The binding site on this PH domain-like protein from Mucoromycota poses a mixed chemical problem. Aromatic rings lie among charged side chains, so a nanobody must cover greasy surface while accommodating groups that prefer water.

Target sequence: MDPTARKAVNLNVLRRHDQNIVEIIDSSSYVVVYKFDKGAWTKKGVEGTLFVFKRCVQPVYGFIVMNRLGIDNFMAPLTDGMELEFKDEYIIYRTTDDDDIHGIWVFETKDRERIGKTLLE

Starting nanobody: QWQLVESGGGLVQAGGSLRLSCTASGFTGDIVLMGWYRQTAGNEREWVAFIMDSGYIDYADSVKGRFTISRDNAKNTVYLQMNSLKPEDTAVYYCAAVELSGSRFRRYWGQGTPVTVSS

Modelled complex:
């Protein structure tokens, strides 16, 4: 399947979850979502492909991990109340007003670097 | 003290097969990934295949259909069955493990096992 056709298929899948998604900006083939709990990372039960997307309404940007383990995906909108921190192999996503901290471990280190640049933009 | 003990490399003719094994021991945290990377002279290590503690498996495009990764959890051992080998598969093959200990992810490497595929 050519890359353009694959992108269109993936976009249709994402739009089933959020009709406001209009574009896939970037992706990484395999990531694992962890929750920070009592000083340690514990598995959230979400792993799969990460997509960075653009929406037609606010918040305009975000990312989603399409879960291969179950029906619950990890949706991370990039609102003003959210913070991102980038480590060598993972991304920390958290709200500014509570202790809900998630770590997204990215299998391909170069994908983590590229996605970090994209999300900072 | 942690160990990743590799075996199974060597010299083989094109079209042949080899089976690599790697046994992990001495880790205090959870091993969340085991897998294989390879490196040719003058290039960076590239991933070949991996298996997650969840059972998820993936392969680099260049080896799909020819290589198979598997795990024996009772022996804490991962295997790479390499079939239909090509001269392009010549490299040093490294076992890799990713450990999660508390809030720290750490990647560990074996010493490497050379594989040479002659034409």
């Amino acid at each position: 399947m050519d890359p353009t056709a694959r992108k269109a298929v993936n976009l249709n899948v994402l739009r089933r979850h959020d009709q406001n998604i209009v574009e896939i900006i970037d992706s990484s083939s395999y990531v694992v979502v962890y929750k920070f709990d009592k000083g340690a990372w514990t598995k959230k039960g979400v792993e799969g492909t990460l997509f960075v997307f653009k929406r037609c309404v606010q918040p305009v940007y975000g990312f989603i991990v399409m879960n291969r383990l179950g029906i619950d995906n990890f949706m991370a909108p990039l609102t003003d109340g959210m913070e991102l921190e980038f480590k060598d192999e993972y991304i920390i996503y958290r709200t500014t007003d509570d202790d809900d901290i998630h770590g997204i471990w990215v299998f391909e280190t170069k994908d983590r670097e590229r996605i970090g640049k994209t999300l900072l933009e | 003290q942690w160990q990743l003990v590799e075996s199974g490399g060597g010299l083989v003719q094109a079209g042949g097969s080899l089976r690599l094994s790697c046994t992990a021991s001495g880790f205090t945290g959870d091993i969340v990934l085991m897998g294989w990377y390879r490196q040719t002279a003058g290039n960076e290590r590239e991933w070949v295949a991996f298996i997650m503690d969840s059972g998820y498996i993936d392969y680099a495009d260049s080896v799909k259909g020819r290589f198979t990764i598997s795990r024996d959890n009772a022996k804490n051992t991962v295997y790479l069955q390499m079939n239909s080998l090509k001269p392009e598969d010549t490299a040093v093959y490294y076992c890799a493990a990713v450990e999660l200990s508390g809030s720290r992810f750490r990647r560990y490497w074996g010493q490497g096992t050379p594989v040479t595929v002659s034409s």

All structures and outcomes here are model predictions, not experimental measurements. Residues are numbered sequentially along each chain, not by an antibody scheme. Each mutant is built from and compared with the best design so far, the parent.

Problem: What does glutamate in place of the binder's CDR3 residue Phe105 do?

Solution: It is predicted to diminish binding. Phenylalanine nestles among target Tyr34, Trp41, Tyr90 and Trp105, whereas the mutant cannot be placed reliably. This aromatic cluster probably suits a charge poorly.

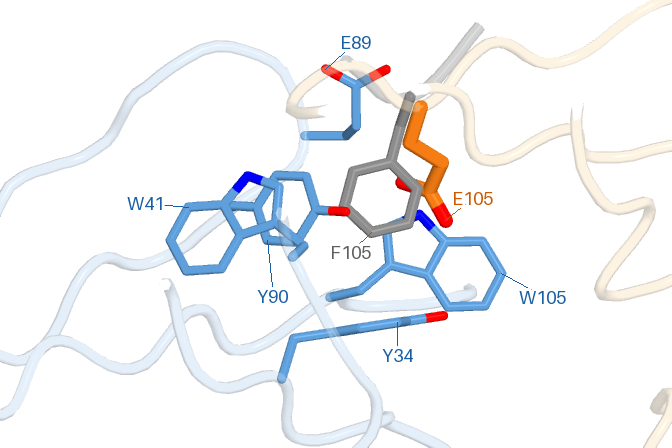
Glutamate (orange) in place of binder Phe105 (gray), with target residues including Tyr34, Trp41, Tyr90 and Trp105 (blue). Dashes in these pictures mark polar contacts in a single prediction; the text follows the consensus of the predictions, so the two can differ.

Problem: How does isoleucine in place of Val32, in CDR1, fare?

Solution: It comes out far ahead in the prediction and becomes the parent. Valine only grazes target Tyr34, while isoleucine rests against target Trp105. The extra carbon plausibly improves the hydrophobic fit.

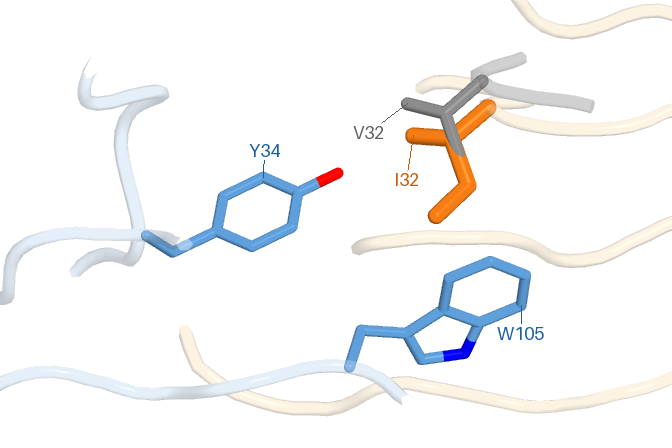
Isoleucine in place of binder Val32, with target Tyr34 and Trp105.

Problem: What about leucine in place of Ser103 and glutamate in place of Arg107, both in CDR3?

Solution: The pair badly underperforms in silico. Leucine adds packing around target Phe36 and Trp41, but glutamate abandons arginine's salt bridge to target Glu89 and pairs with target Arg112. The charge reversal is a likely culprit, though it is not tested alone.

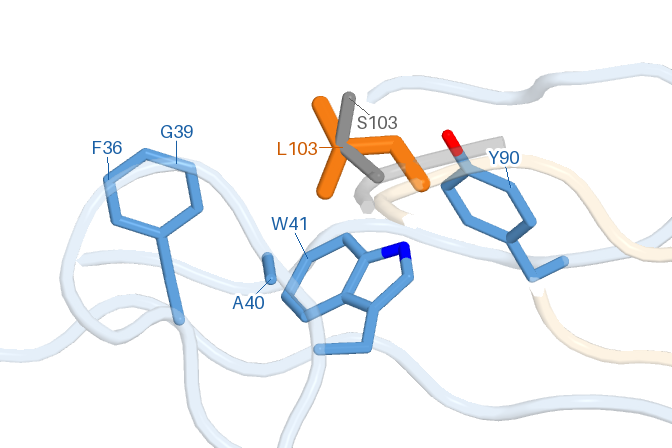
Leucine in place of binder Ser103, with target Phe36, Ala40 and Trp41.

Problem: What follows from aspartate in place of Tyr56 in CDR2, with threonine in place of Ser103 in CDR3?

Solution: Together they are predicted to boost binding, and both carry forward. Threonine settles against target Phe36, Ala40 and Trp41. Aspartate hydrogen-bonds to target Tyr30, although it lies near the like-charged target Glu47, and binder Asp58 gains a salt bridge to target Arg68.

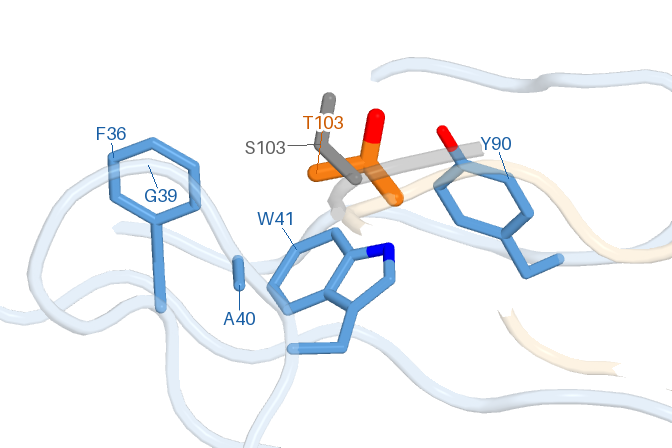
Threonine in place of binder Ser103, with target Phe36, Ala40 and Trp41.

Problem: How does the binder respond to isoleucine in place of its Phe105?

Solution: The substitution is expected to hurt. Isoleucine keeps target Tyr90 and Trp105 but loses Tyr34, Trp41 and Glu89. A new salt bridge between binder Asp61 and target Arg6 apparently cannot compensate.

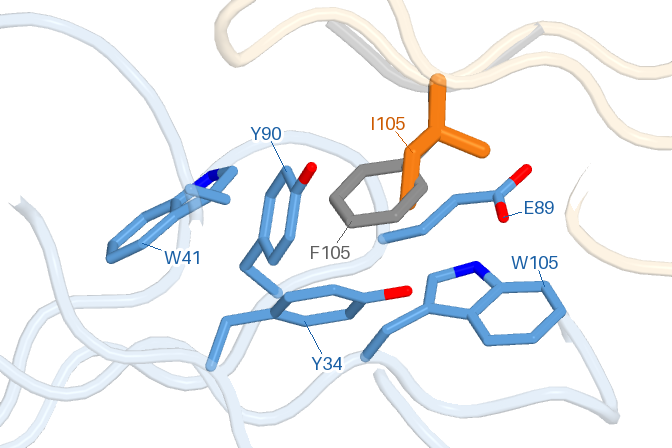
Isoleucine in place of binder Phe105, with target Tyr34, Trp41, Tyr90 and Trp105.

Problem: What if CDR2 carries glutamate in place of Met52 and valine in place of Asp58?

Solution: This is predicted to be severely damaging, and no dependable binding pose emerges. In the parent, methionine lies against target Tyr30 and aspartate pairs with target Arg68. Placing charge beside the ring, removing the salt bridge, or both could be responsible.

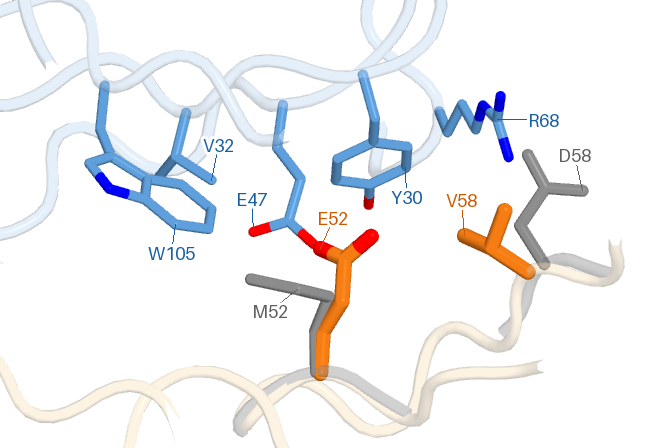
Glutamate and valine in place of binder Met52 and Asp58, overlaid on the parent's pose, with target Tyr30 and Arg68.

Problem: How does the binder fare with tyrosine in place of Asp56 and valine in place of Arg107?

Solution: It comes out far behind in the prediction. Tyrosine hydrogen-bonds to target Arg68, but binder Asp58 loses its salt bridge there. Valine replaces none of arginine's bonds to target Glu89 or the target backbone.

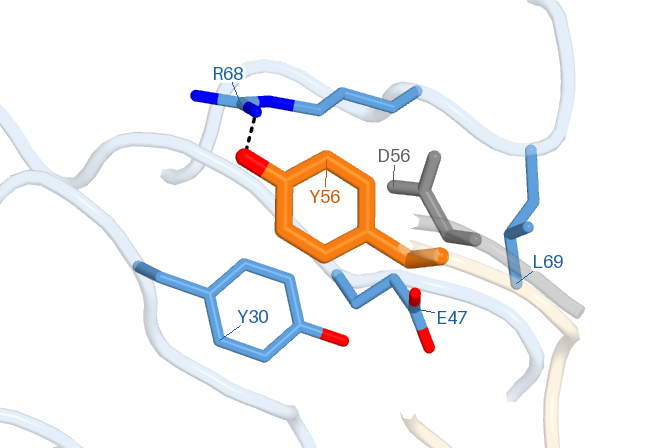
Tyrosine in place of binder Asp56, with target Tyr30 and Arg68.

Problem: What does glutamine in place of binder Arg107 do by itself?

Solution: It is predicted to diminish binding. Although polar, glutamine finds no lasting partner, giving up the salt bridge to target Glu89 and hydrogen bonds to the backbone of target Val106 and Phe107. Arginine's charge and reach probably both matter.

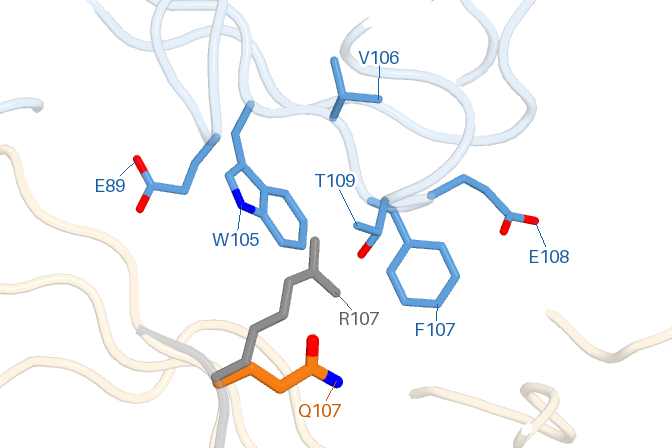
Glutamine in place of binder Arg107, with target Glu89, Val106 and Phe107.

Problem: What about arginine in place of Ser54 and phenylalanine in place of Asp56, both in CDR2?

Solution: They are expected to hurt greatly. Serine's hydrogen bond to target Glu47 disappears, and arginine approaches target Lys43, where repulsion is likely. Phenylalanine still touches target Tyr30 and Arg68, but the hydrogen bond to that tyrosine and binder Asp58's salt bridge are lost.

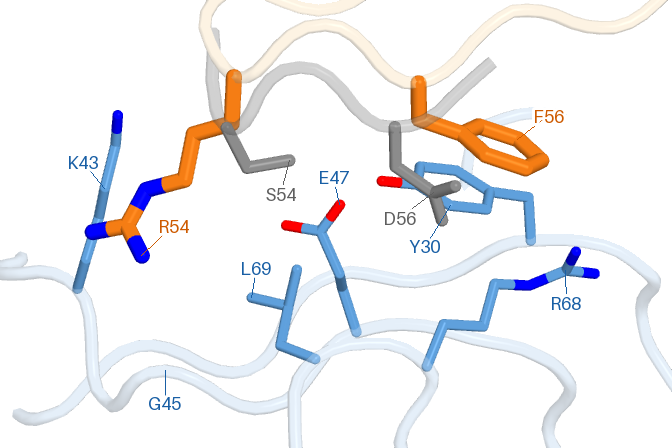
Arginine and phenylalanine in place of binder Ser54 and Asp56, with target Tyr30, Lys43, Glu47 and Arg68.

Problem: How does valine in place of binder Phe105 compare?

Solution: This mutant underperforms in silico. Like isoleucine, valine reaches only target Tyr90 and Trp105, suggesting that a small hydrophobic group cannot span the cluster.

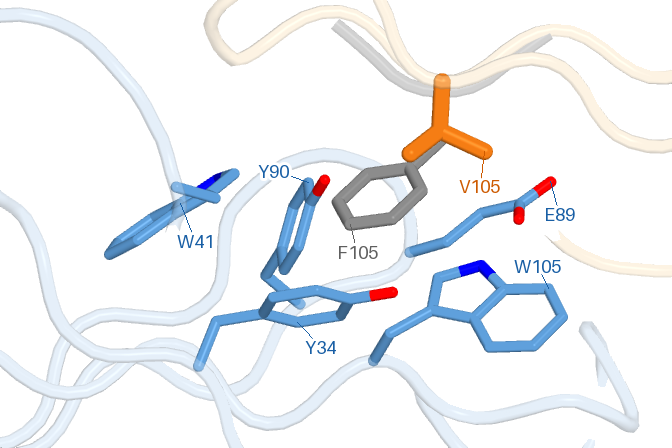
Valine in place of binder Phe105, with target Tyr34, Trp41, Tyr90 and Trp105.

Problem: What happens with valine in place of Ile57 in CDR2 and asparagine in place of Gly102 in CDR3?

Solution: The pair is predicted to be tolerated, with little change, so the parent stays. Either residue at position 57 merely brushes target Arg68. Position 102 bonds to target Trp41 backbone to backbone, which asparagine also manages.

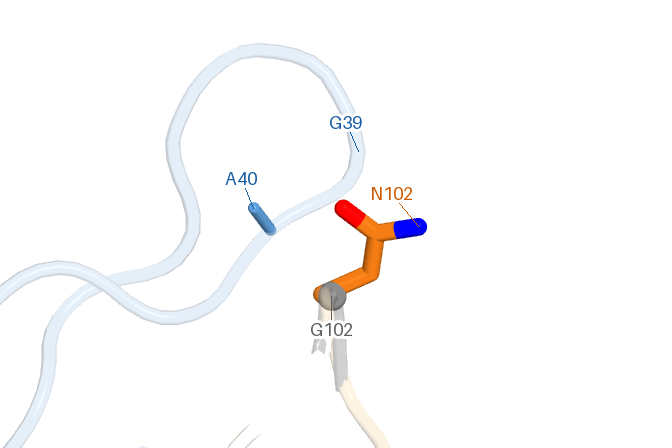
Asparagine in place of binder Gly102, with target Gly39 and Ala40.

Problem: What is the effect of phenylalanine in place of Leu33, in CDR1?

Solution: It is predicted to be damaging. Both residues contact target Trp105 and Phe107, but the binder's framework Trp47 loses its hydrogen bond to target Glu108, and binder Arg107 loses some contacts. The bulkier ring may shift the surrounding interface.

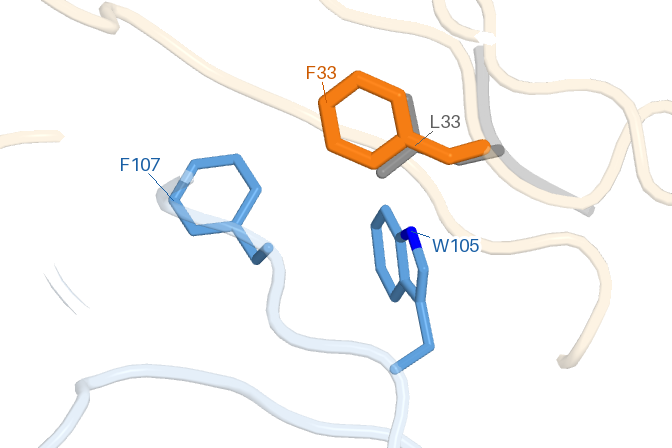
Phenylalanine in place of binder Leu33, with target Trp105 and Phe107.

Problem: What if the binder has methionine in place of Ile57 and tyrosine in place of Phe105?

Solution: The mutant falls far behind in the prediction, with no trustworthy placement on the target. Since Ile57 hardly engages the target, suspicion falls on tyrosine's hydroxyl crowding the aromatic cluster, but methionine cannot be cleared.

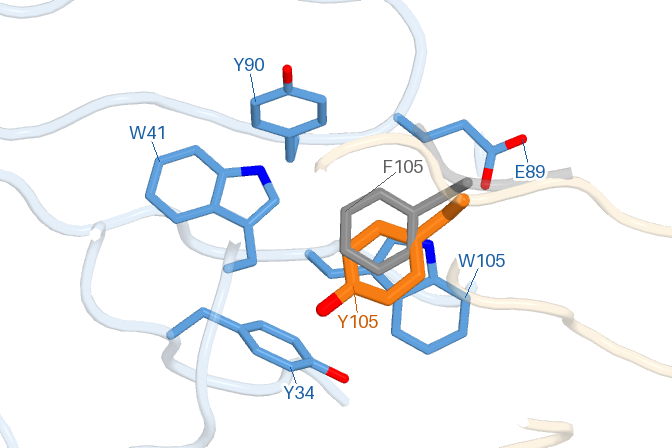
Tyrosine in place of binder Phe105, overlaid on the parent's pose, with target Tyr34, Trp41, Tyr90 and Trp105.

Problem: How does serine in place of binder Thr103 fare?

Solution: This reversal is expected to hurt. Serine makes a backbone hydrogen bond with target Trp41 but lacks threonine's packing against target Phe36, Ala40 and Trp41. Threonine therefore contributes on its own, probably through its methyl group.

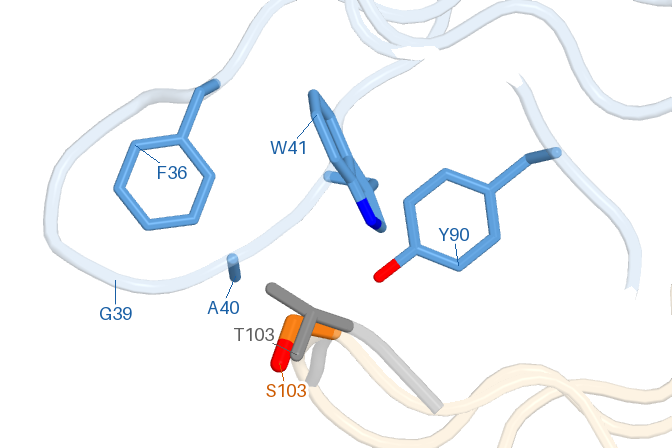
Serine in place of binder Thr103, with target Phe36, Ala40 and Trp41.

Problem: What about aspartate in place of Phe50 in CDR2, with isoleucine in place of Thr103 in CDR3?

Solution: The combination is predicted to diminish binding sharply, leaving the pose uncertain. Phe50 normally lies against target Tyr30 and Phe107, seemingly poor surroundings for a carboxylate. Isoleucine's share cannot be separated.

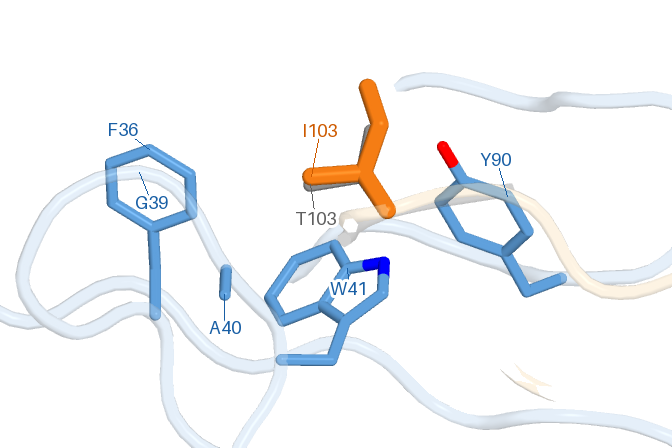
Isoleucine in place of binder Thr103, overlaid on the parent's pose, with target Phe36, Ala40 and Trp41.

Problem: What does methionine in place of binder Ile32 do?

Solution: It underperforms in silico. Methionine keeps target Trp105 and adds Tyr34, yet binder Arg107 loses its packing against target Glu89 and its bond to the backbone of target Val106. Isoleucine's compact, branched shape may seat the binder better.

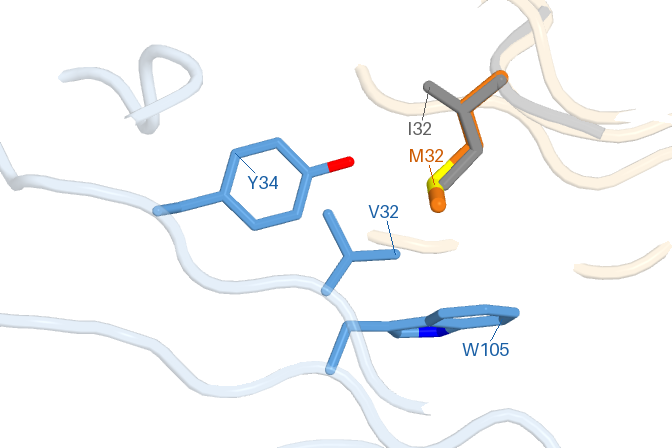
Methionine in place of binder Ile32, with target Tyr34 and Trp105.

Problem: What if CDR2 has glycine in place of Met52 and isoleucine in place of Asp56?

Solution: The pair is predicted to be advantageous and is kept. Glycine nearly withdraws from target Tyr30, which binder Leu33 now reaches. Isoleucine contacts target Tyr30, Glu47, Arg68 and Leu69, with no negative charge to oppose that glutamate. Better packing and less repulsion are plausible reasons, though neither substitution is isolated.

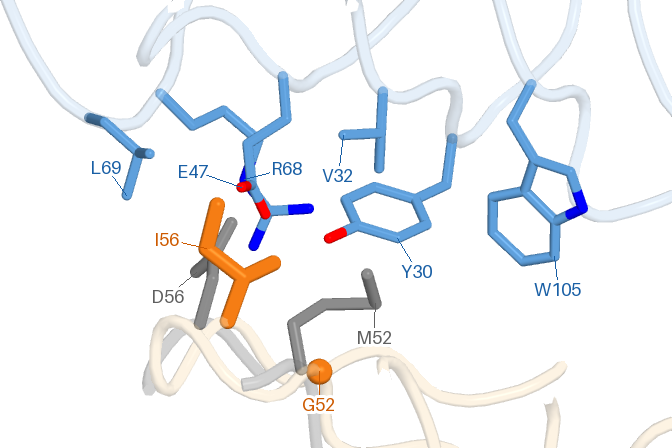
Glycine and isoleucine in place of binder Met52 and Asp56, with target Tyr30, Glu47, Arg68 and Leu69.

This mutant is the best overall, far ahead of the start in the prediction and with a confidently modelled interface. It carries Ile32, Gly52, Ile56 and Thr103.

Final nanobody: QWQLVESGGGLVQAGGSLRLSCTASGFTGDIILMGWYRQTAGNEREWVAFIGDSGIIDYADSVKGRFTISRDNAKNTVYLQMNSLKPEDTAVYYCAAVELSGTRFRRYWGQGTPVTVSS

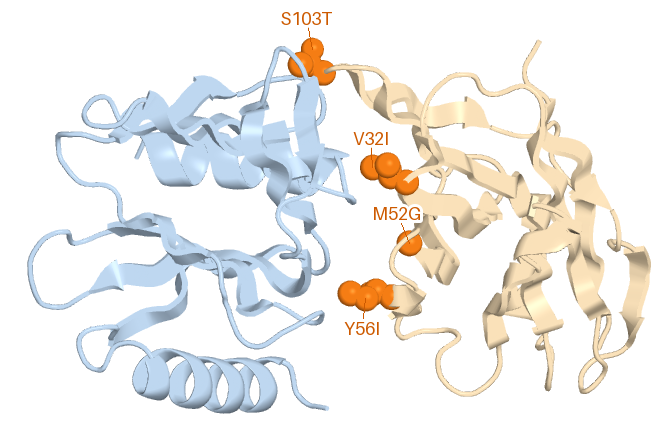
The final complex, with the target pale blue, the binder pale orange and side chains that differ from the start as orange spheres.

The predictions favor a binder that covers the target's rings with closely fitted hydrophobic groups. Binder position 105 prefers phenylalanine, which spans the aromatic cluster. Isoleucine at 32 and leucine at 33 cover target Trp105, threonine at 103 meets target Phe36 and Trp41, and phenylalanine at 50 bridges target Tyr30 and Phe107. Glycine at 52 and isoleucine at 56 are favored as a pair.

Around this core, the models favor complementary polar groups, most clearly binder Arg107 against target Glu89. Binder Asp58 with target Arg68, and binder Ser54 with target Glu47, also look worth keeping, though that evidence comes from double mutants. The predictions argue against charged or smaller side chains at binder position 105, extra bulk at 33 and loss of arginine at 107. More tentatively, they disfavor acids at 50 or 52, tyrosine at 105 and a positive charge beside target Lys43.